How does a small protein grip a surface that mixes charged side chains, aromatic rings and an exposed stretch of strand? Polar groups need partners to replace the water they shed, while rings need a close fit. That is the problem posed by this site on a DUF427 domain-containing protein from Trichosporonaceae. All structures and outcomes here are computed predictions, not measurements.

The target sequence is: MLNKPGDIDIRPSKVHVQVYSQRGALLADSSSPVELDEFRCPTRYYLPRDDVKWDQLEKTDTVTKCPYKGTCDLYWAAKDDELAKPIAWEYADPLPAVDAIKGRVAFWNEQVKLLIDGVEWRKGNEQSHKGQK

The starting minibinder, 94 residues long, is: QYNIDYGDMSEEELDEVLDEAVTITVTVPKKKGDEPKIKEATVKFYDYDDNLIKEVNVEVLFENGRLILIIEGHEQSQKIAPGETVTLPPIINP

Computed backbone of the complex, before any changes:
Amino acid sequence: MLNKPGDIDIRPSKVHVQVYSQRGALLADSSSPVELDEFRCPTRYYLPRDDVKWDQLEKTDTVTKCPYKGTCDLYWAAKDDELAKPIAWEYADPLPAVDAIKGRVAFWNEQVKLLIDGVEWRKGNEQSHKGQK
Amino acid sequence: QYNIDYGDMSEEELDEVLDEAVTITVTVPKKKGDEPKIKEATVKFYDYDDNLIKEVNVEVLFENGRLILIIEGHEQSQKIAPGETVTLPPIINP
């Protein structure tokens, strides 16, 4: 149950995840996601690096330090985004509780066109903190 | 859940803004020197259609050319030059 900050549930999945930039470039295509649910967040899909279209991404200088997942200093923006918004990240050395996401790339659902088994993800059609399964 | 000081917003108001916001930008004013560790900055919240939802002025930590924010115990930092505007990652969670 995800009812407080730091509550995290992680599971491997075989759903088909396709990620497109807001301008339509394919950024990732994977059937091997690791799904992470966290309090007040939509499900994040952590994808193998080999499933990412690196020629469509550029590195940013964003760094975050999360008390539950660790430090993340690998952030990327879509090359076709004039604002270079950081929309993707990778934990190279996550905290032990979330070791399953190590070396995998995730995208902010809210900043991309995200298809899960061919169905477009939409904000407001998920429950990030209620009825967690 | 949110421990950031976003000016005059209550915790409830911040939650509502964060539920709607897609893009958050921070602008640090042009000032000479690199000494102040705390700077006034303008934070703007935009929705999916790039409409401005909310604008606040807050103090932010600035160290070694990096803007540093702490939100619900999470620290974010990124390079910023004086007068520059940067886009934050979504505040809740990478």

Does changing two binder residues with no steady target contact, Pro29Lys and Ile91Leu, outperform the starting design? Yes, it is predicted to bind better, and both changes are kept. Neither new side chain settles against the target, and the binder's Asn93 and Pro94 lose some packing, so the contacts do not explain the gain.

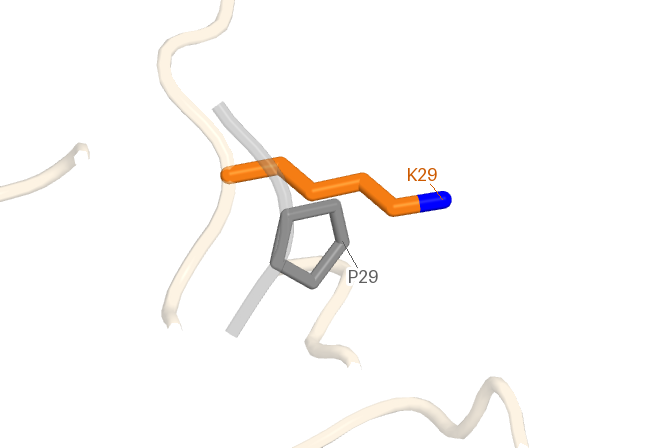
Pro29Lys, with the old side chain gray and the new one orange; target residues, blue in close-ups, are too distant to appear. These views use one predicted model apiece and draw its polar contacts as dashes; the description keeps to bonds found in a majority of the models.

The binder's Glu75 forms a salt bridge with target Lys65, Ser77 pairs backbones with target Val63, and Pro94 rests against target Tyr75, Trp89 and Trp108. Is combining Glu75Tyr, Ser77Phe and Pro94Val an upgrade or a downgrade? A large predicted downgrade from the best design so far. The backbone pairing survives and both new rings lie against Lys65, but the salt bridge is gone, and Val94 keeps Trp89 while losing the packing on the other two aromatics. Added nonpolar contact probably cannot repay these losses.

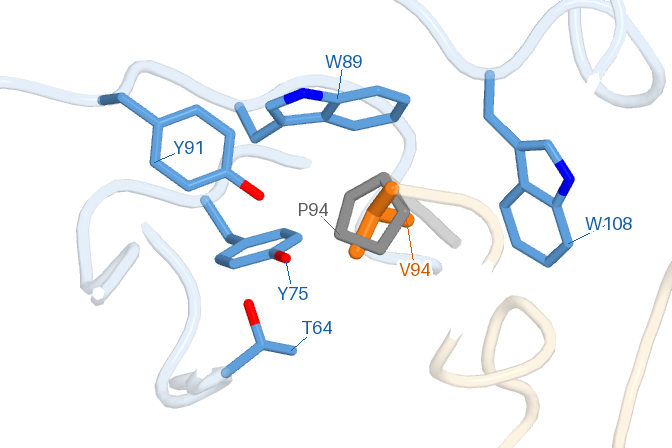
Pro94Val among target Thr64, Tyr75, Trp89, Tyr91 and Trp108.

Could Val22Gly and Ser77Arg boost affinity, given that Val22 only grazes target Lys85 and Gln111 and Ser77 bonds to the backbone of target Val63? No, predicted binding falls steeply, and the binder cannot be placed reliably. Glycine may loosen its first strand, or arginine may be repelled by target Lys65.

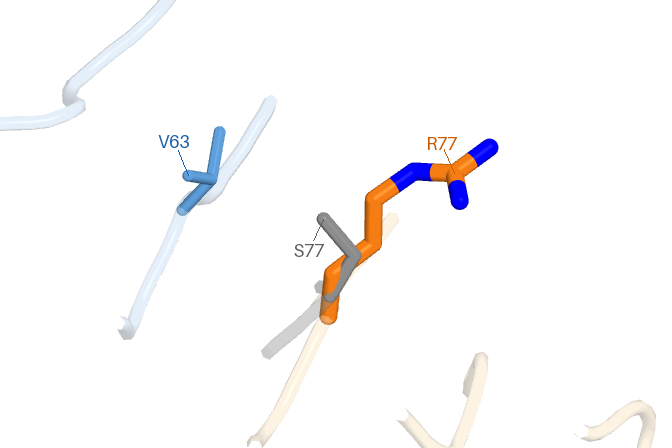
Ser77Arg beside target Val63.

What do Glu75Asp and Ser77Thr do to binding, at the positions paired with target Lys65 and Val63? They are predicted to weaken it greatly, leaving no dependable model of the complex. Aspartate keeps the charge but has less reach and suits strands less well, while threonine adds a branch beside the backbone. Either might disturb the pairing.

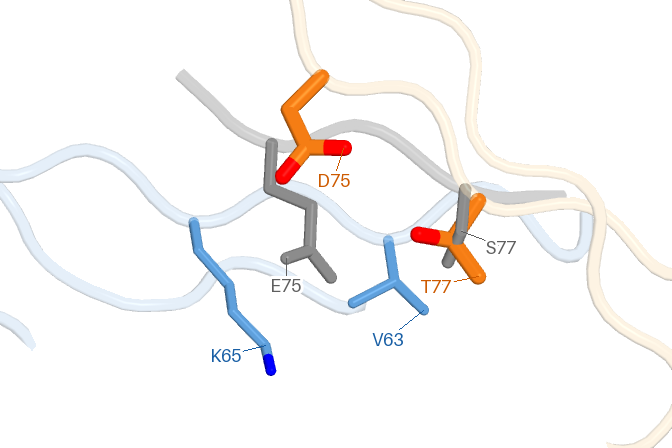
Glu75Asp and Ser77Thr near target Val63 and Lys65, with the variant laid onto the earlier design's pose.

Binder Glu75 holds target Lys65, while Gln78 just brushes target Asp61 and Thr62. Is Glu75Asn with Gln78Thr an upgrade? No, it is a large computed downgrade. Thr78 stays as peripheral as the glutamine, but Asn75 retains only the backbone bond, and binder Lys79 loses its hydrogen bond to Asp61. A short, neutral side chain likely serves the long, positive lysine poorly.

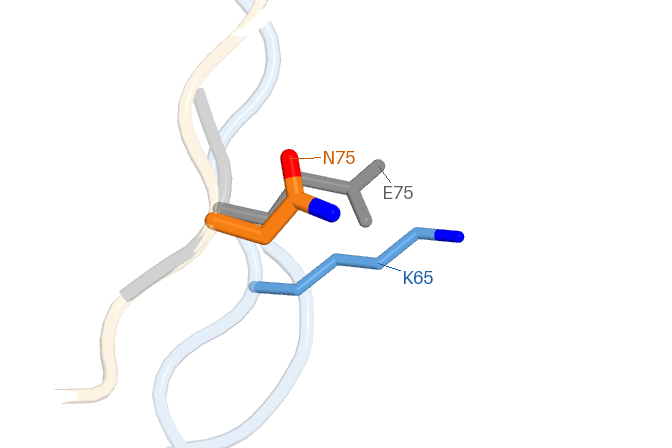
Glu75Asn opposite target Lys65.

Binder Arg66 donates a hydrogen bond to the backbone of target Asp61, and Gly73 skims target Lys65 and Pro67. Does the design with Arg66Leu and Gly73Ser outperform the best so far? No, it is predicted to underperform. Ser73 remains marginal and Leu66 has no lasting contact. Leucine cannot supply arginine's hydrogen bond, a plausible cost even though binder Tyr48 picks up target Gln22.

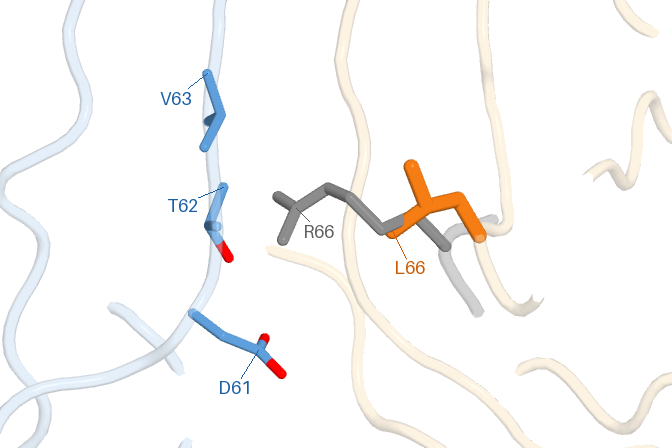
Arg66Leu near target Asp61, Thr62 and Val63.

Binder His74 lies against target Cys66 and Pro67, and Thr87 against target Lys85. Are His74Tyr and Thr87Lys a step up or down? A step down in predicted binding. Tyr74 keeps the packing and adds a hydrogen bond to target Glu38, while Lys87 meets target Leu83 instead. Positive charge near Lys85, or the larger ring, may cost more than the new bond returns.

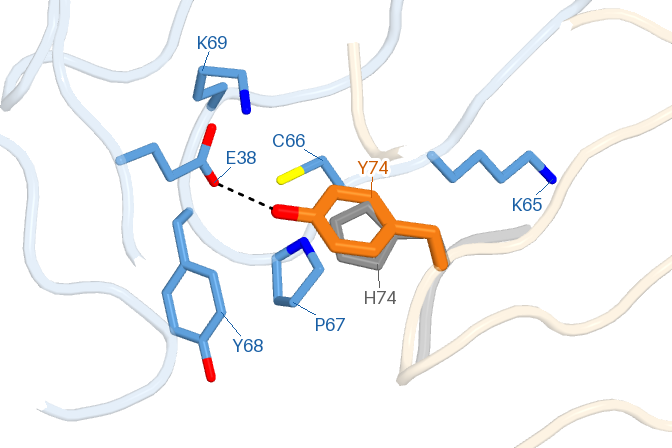
His74Tyr with target Glu38 and the stretch from Lys65 to Lys69.

Could Ile80Val and Pro90Tyr boost affinity, when Ile80 has no regular target partner and Pro90 sits against target Trp108 and Gln111? Yes, they are expected to, and both are carried forward. Neither new residue holds a steady contact, but binder Val22 now meets target Glu110 and Lys123, and binder Thr23 hydrogen-bonds to Gln111. The benefit may be indirect, through better seating of the binder's first strand.

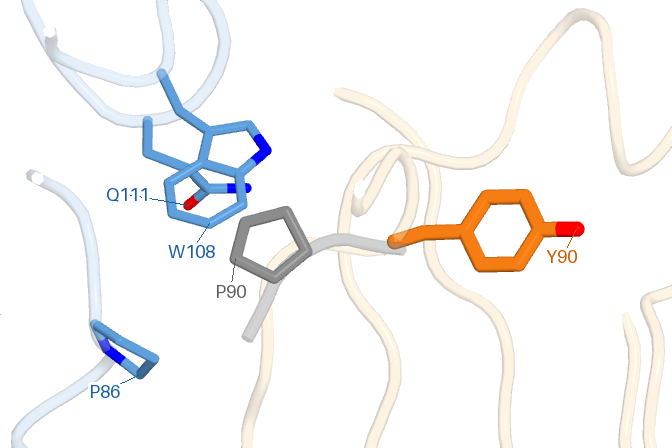
Pro90Tyr with target Pro86, Trp108 and Gln111.

Binder Val17 makes no steady contact, Val22 touches target Glu110, Gln111 and Lys123, and Pro89 touches target Pro86, Trp108 and Gln111. What do Val17Leu, Val22Thr and Pro89Val do to binding? They strengthen it in the model, and all three join the best design so far.

Thr22 keeps Glu110, and Val89 lies against target Lys85 and Trp108. Binder Asp15 gains a salt bridge to target Arg40, while binder Tyr48 and Leu91 reach target Trp121 and Trp89, respectively. These gains seem to outweigh packing lost by binder Thr87 and Leu88, though no single change can take the credit.

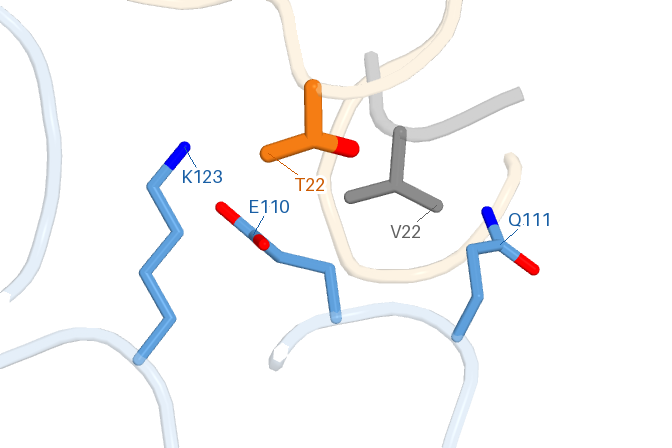
Val22Thr with target Glu110, Gln111 and Lys123.

Is Ala21Val with Ile71Leu an upgrade, where Ala21 only grazes target Lys123 and Ile71 has no steady partner on the target? No, it is a large predicted downgrade. Neither replacement engages the target, and binder Tyr48 and Ile92 lose target Trp121 and Arg40, respectively. Altered packing within the binder may displace these side chains.

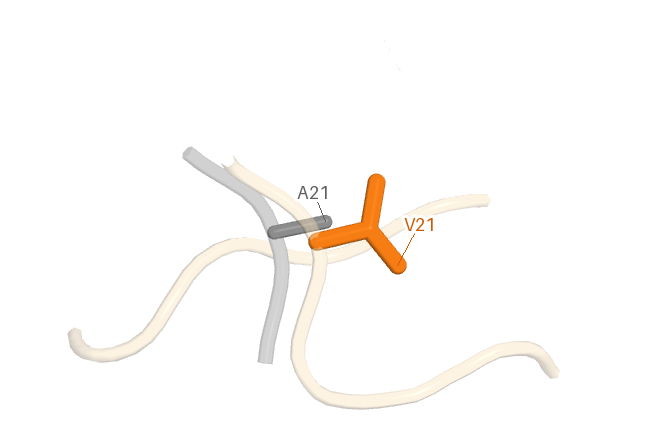
Ala21Val, with no target residue close enough to draw.

Do Val28Ile and Leu52Lys, at two positions without lasting target contact, outperform the best design so far? No, they are computed to underperform. Both stay off the interface, and binder Ile92 again loses target Arg40. The contacts offer little further explanation.

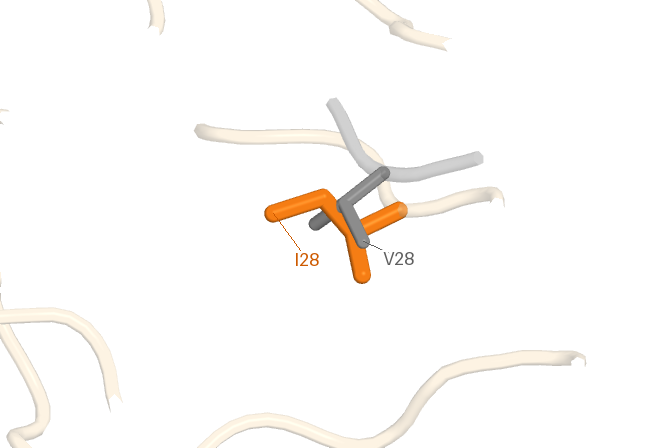
Val28Ile, with no target residue in drawing range.

Binder Glu20 brushes target Lys123, and Ile92 leans on target Arg40. Are Glu20Arg and Ile92Leu an upgrade or a downgrade? A downgrade, by prediction. Arg20 still only brushes Lys123, and Leu92 trades Arg40 for a faint touch on target Cys41. Isoleucine's shape may fit better, and reversing a charge near a lysine could also hurt.

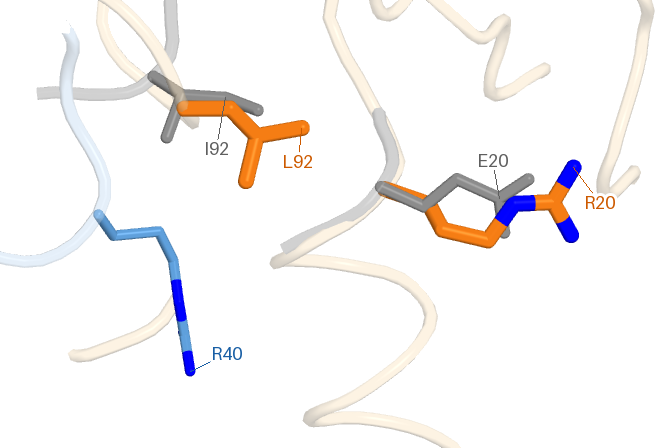
Ile92Leu and Glu20Arg, shown with target Arg40.

Could Asp15Thr and Glu75Ser boost affinity by replacing the acids that pair with target Arg40 and Lys65? No, they are expected to reduce it sharply. Thr15 hardly reaches Arg40, Ser75 keeps only its backbone bond, and binder Leu18, Val89 and Leu91 each lose some packing. Removing both salt bridges is the likely cause.

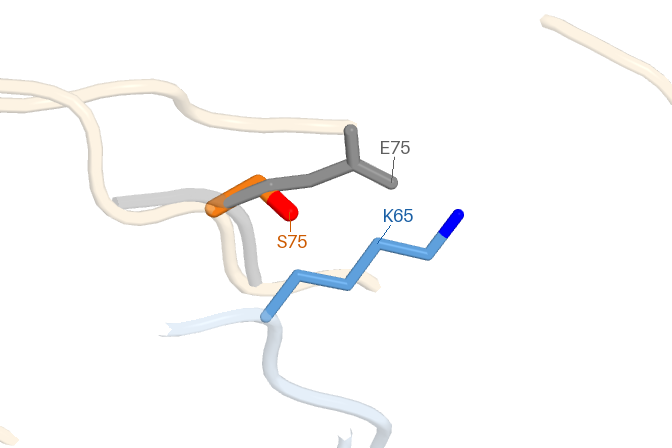
Glu75Ser opposite target Lys65.

Binder Arg66 bonds to the backbone of target Asp61, and Gln76 lies across target Thr62 and Thr64. What do Arg66Ile and Gln76Leu do to binding? They greatly weaken it in the model. Ile66 loses contact, Leu76 only skims Thr62, and the binder shifts. Its Asp15, Leu18 and Asp19 give up their contacts with target Arg40, with Asp19 turning to target Tyr68. The two original polar side chains may help keep the binder aligned.

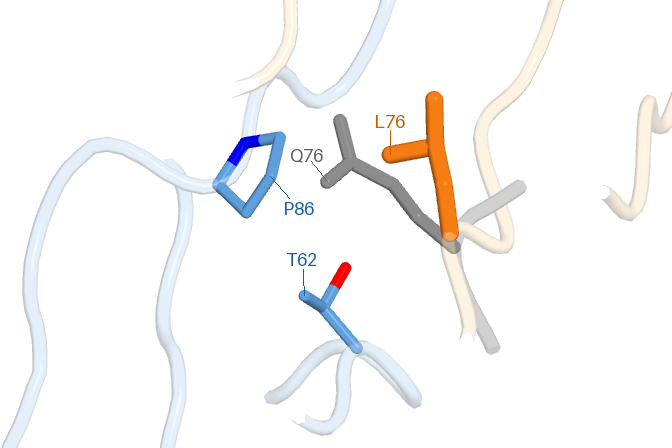
Gln76Leu near target Thr62 and Pro86, with the old binder laid onto the new pose.

Binder Leu18 rests on target Arg40, Ala21 grazes target Lys123, and Asn93 touches target Cys41 while bonding to the backbone of target Phe39. Is combining Leu18Met, Ala21Phe and Asn93Asp an upgrade? No, predicted binding is far worse, and no reliable arrangement emerges. Aspartate lacks asparagine's side-chain hydrogen-bond donor and brings negative charge near target Glu38, although either other change could also be responsible.

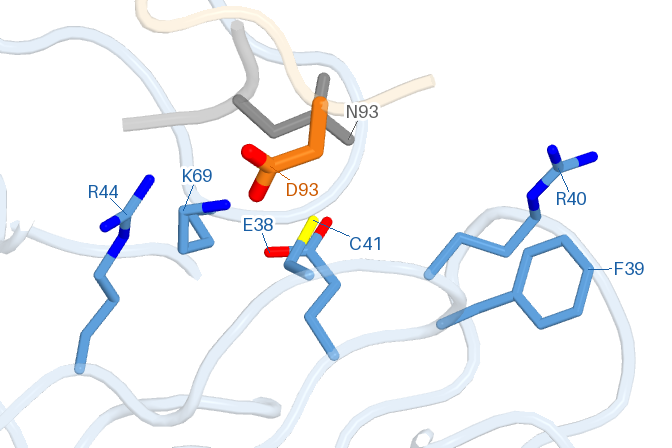
Asn93Asp among target Glu38, Phe39, Arg40, Cys41, Arg44 and Lys69.

Does a design with Ser77Ile, Ile92Trp and Asn93Asp, altering partners of target Val63, Arg40 and Phe39, outperform the best so far? No, it is predicted to fall far short, again without a trustworthy placement. Asn93Asp is a shared suspect, but the two bulkier side chains might also crowd the interface.

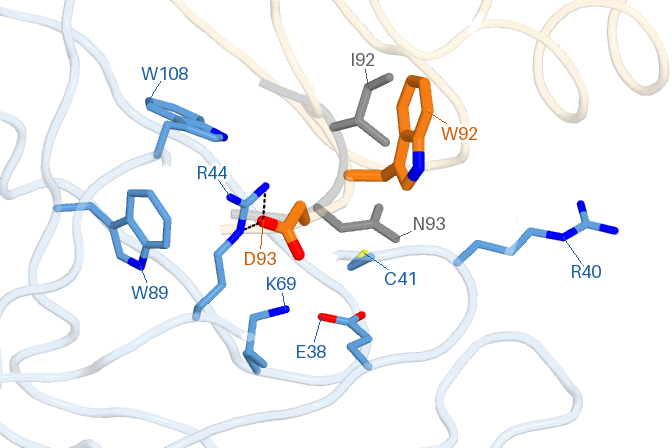
Asn93Asp and Ile92Trp with target Glu38, Arg40, Cys41, Arg44, Lys69, Trp89 and Trp108.

Binder Lys79 packs and hydrogen-bonds with target Asp61, while Tyr90 scarcely meets target Trp108. Are Lys79Gln and Tyr90His an upgrade or a downgrade? A large computed downgrade. Gln79 keeps both contacts and His90 settles against Trp108, but binder Asp15 and Leu18 lose target Arg40, and binder Leu91 loses target Trp89. Removing positive charge beside Asp61, or reseating the binder's tail, may be to blame.

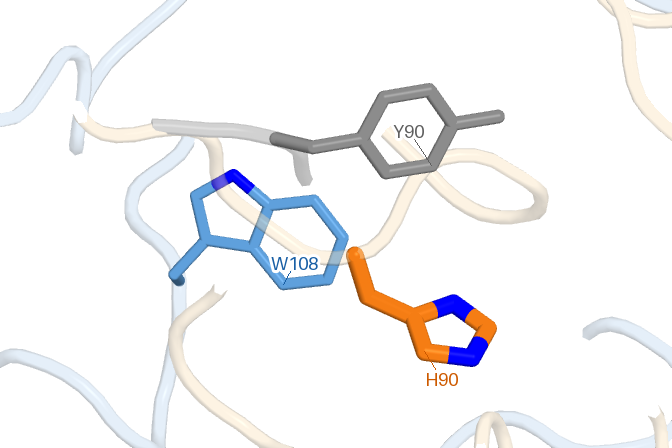
Tyr90His beside target Trp108, with the old binder laid onto the new pose.

The best design overall carries Val17Leu, Val22Thr, Pro29Lys, Ile80Val, Pro89Val, Pro90Tyr and Ile91Leu, and is predicted to bind far better than the start. Its sequence is: QYNIDYGDMSEEELDELLDEATTITVTVKKKKGDEPKIKEATVKFYDYDDNLIKEVNVEVLFENGRLILIIEGHEQSQKVAPGETVTLVYLINP

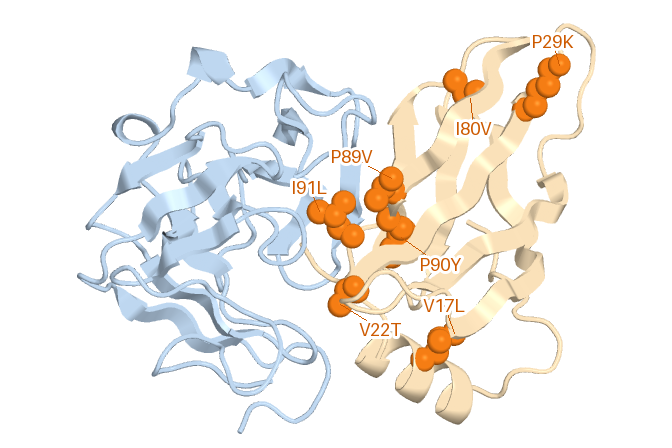
The final complex, with the target pale blue, the binder pale orange and side chains that differ from the start as orange spheres.

What, then, does this target want from a binder? The predictions favor a strand that pairs backbones with target Val63 and Lys65, carrying a long acid at binder position 75 and a small serine at 77. Around it they favor binder His74 against target Cys66 and Pro67, Gln76 across target Thr62 and Thr64, and the basic Arg66 and Lys79 near target Asp61.

They also favor surrounding target Arg40 with binder acids (Asp15, Asp19 and Glu72) and nonpolar side chains (Leu18 and Ile92). Near the binder's end, nonpolar Val89, Leu91 and Pro94 cover target Trp89 and Trp108, and the neutral amide of Asn93 bonds to the target backbone. Binder Thr22, Thr23 and aromatic Tyr48 extend the interface toward target Glu110, Gln111 and Trp121.

The predictions disfavor designs that shorten or neutralize binder Glu75, enlarge Ser77, make Arg66 nonpolar, replace Ile92 or put an acid at 93, though each of these changes comes in company and none is isolated. Positions with little target contact deserve care too, since they figure in both predicted gains and predicted losses.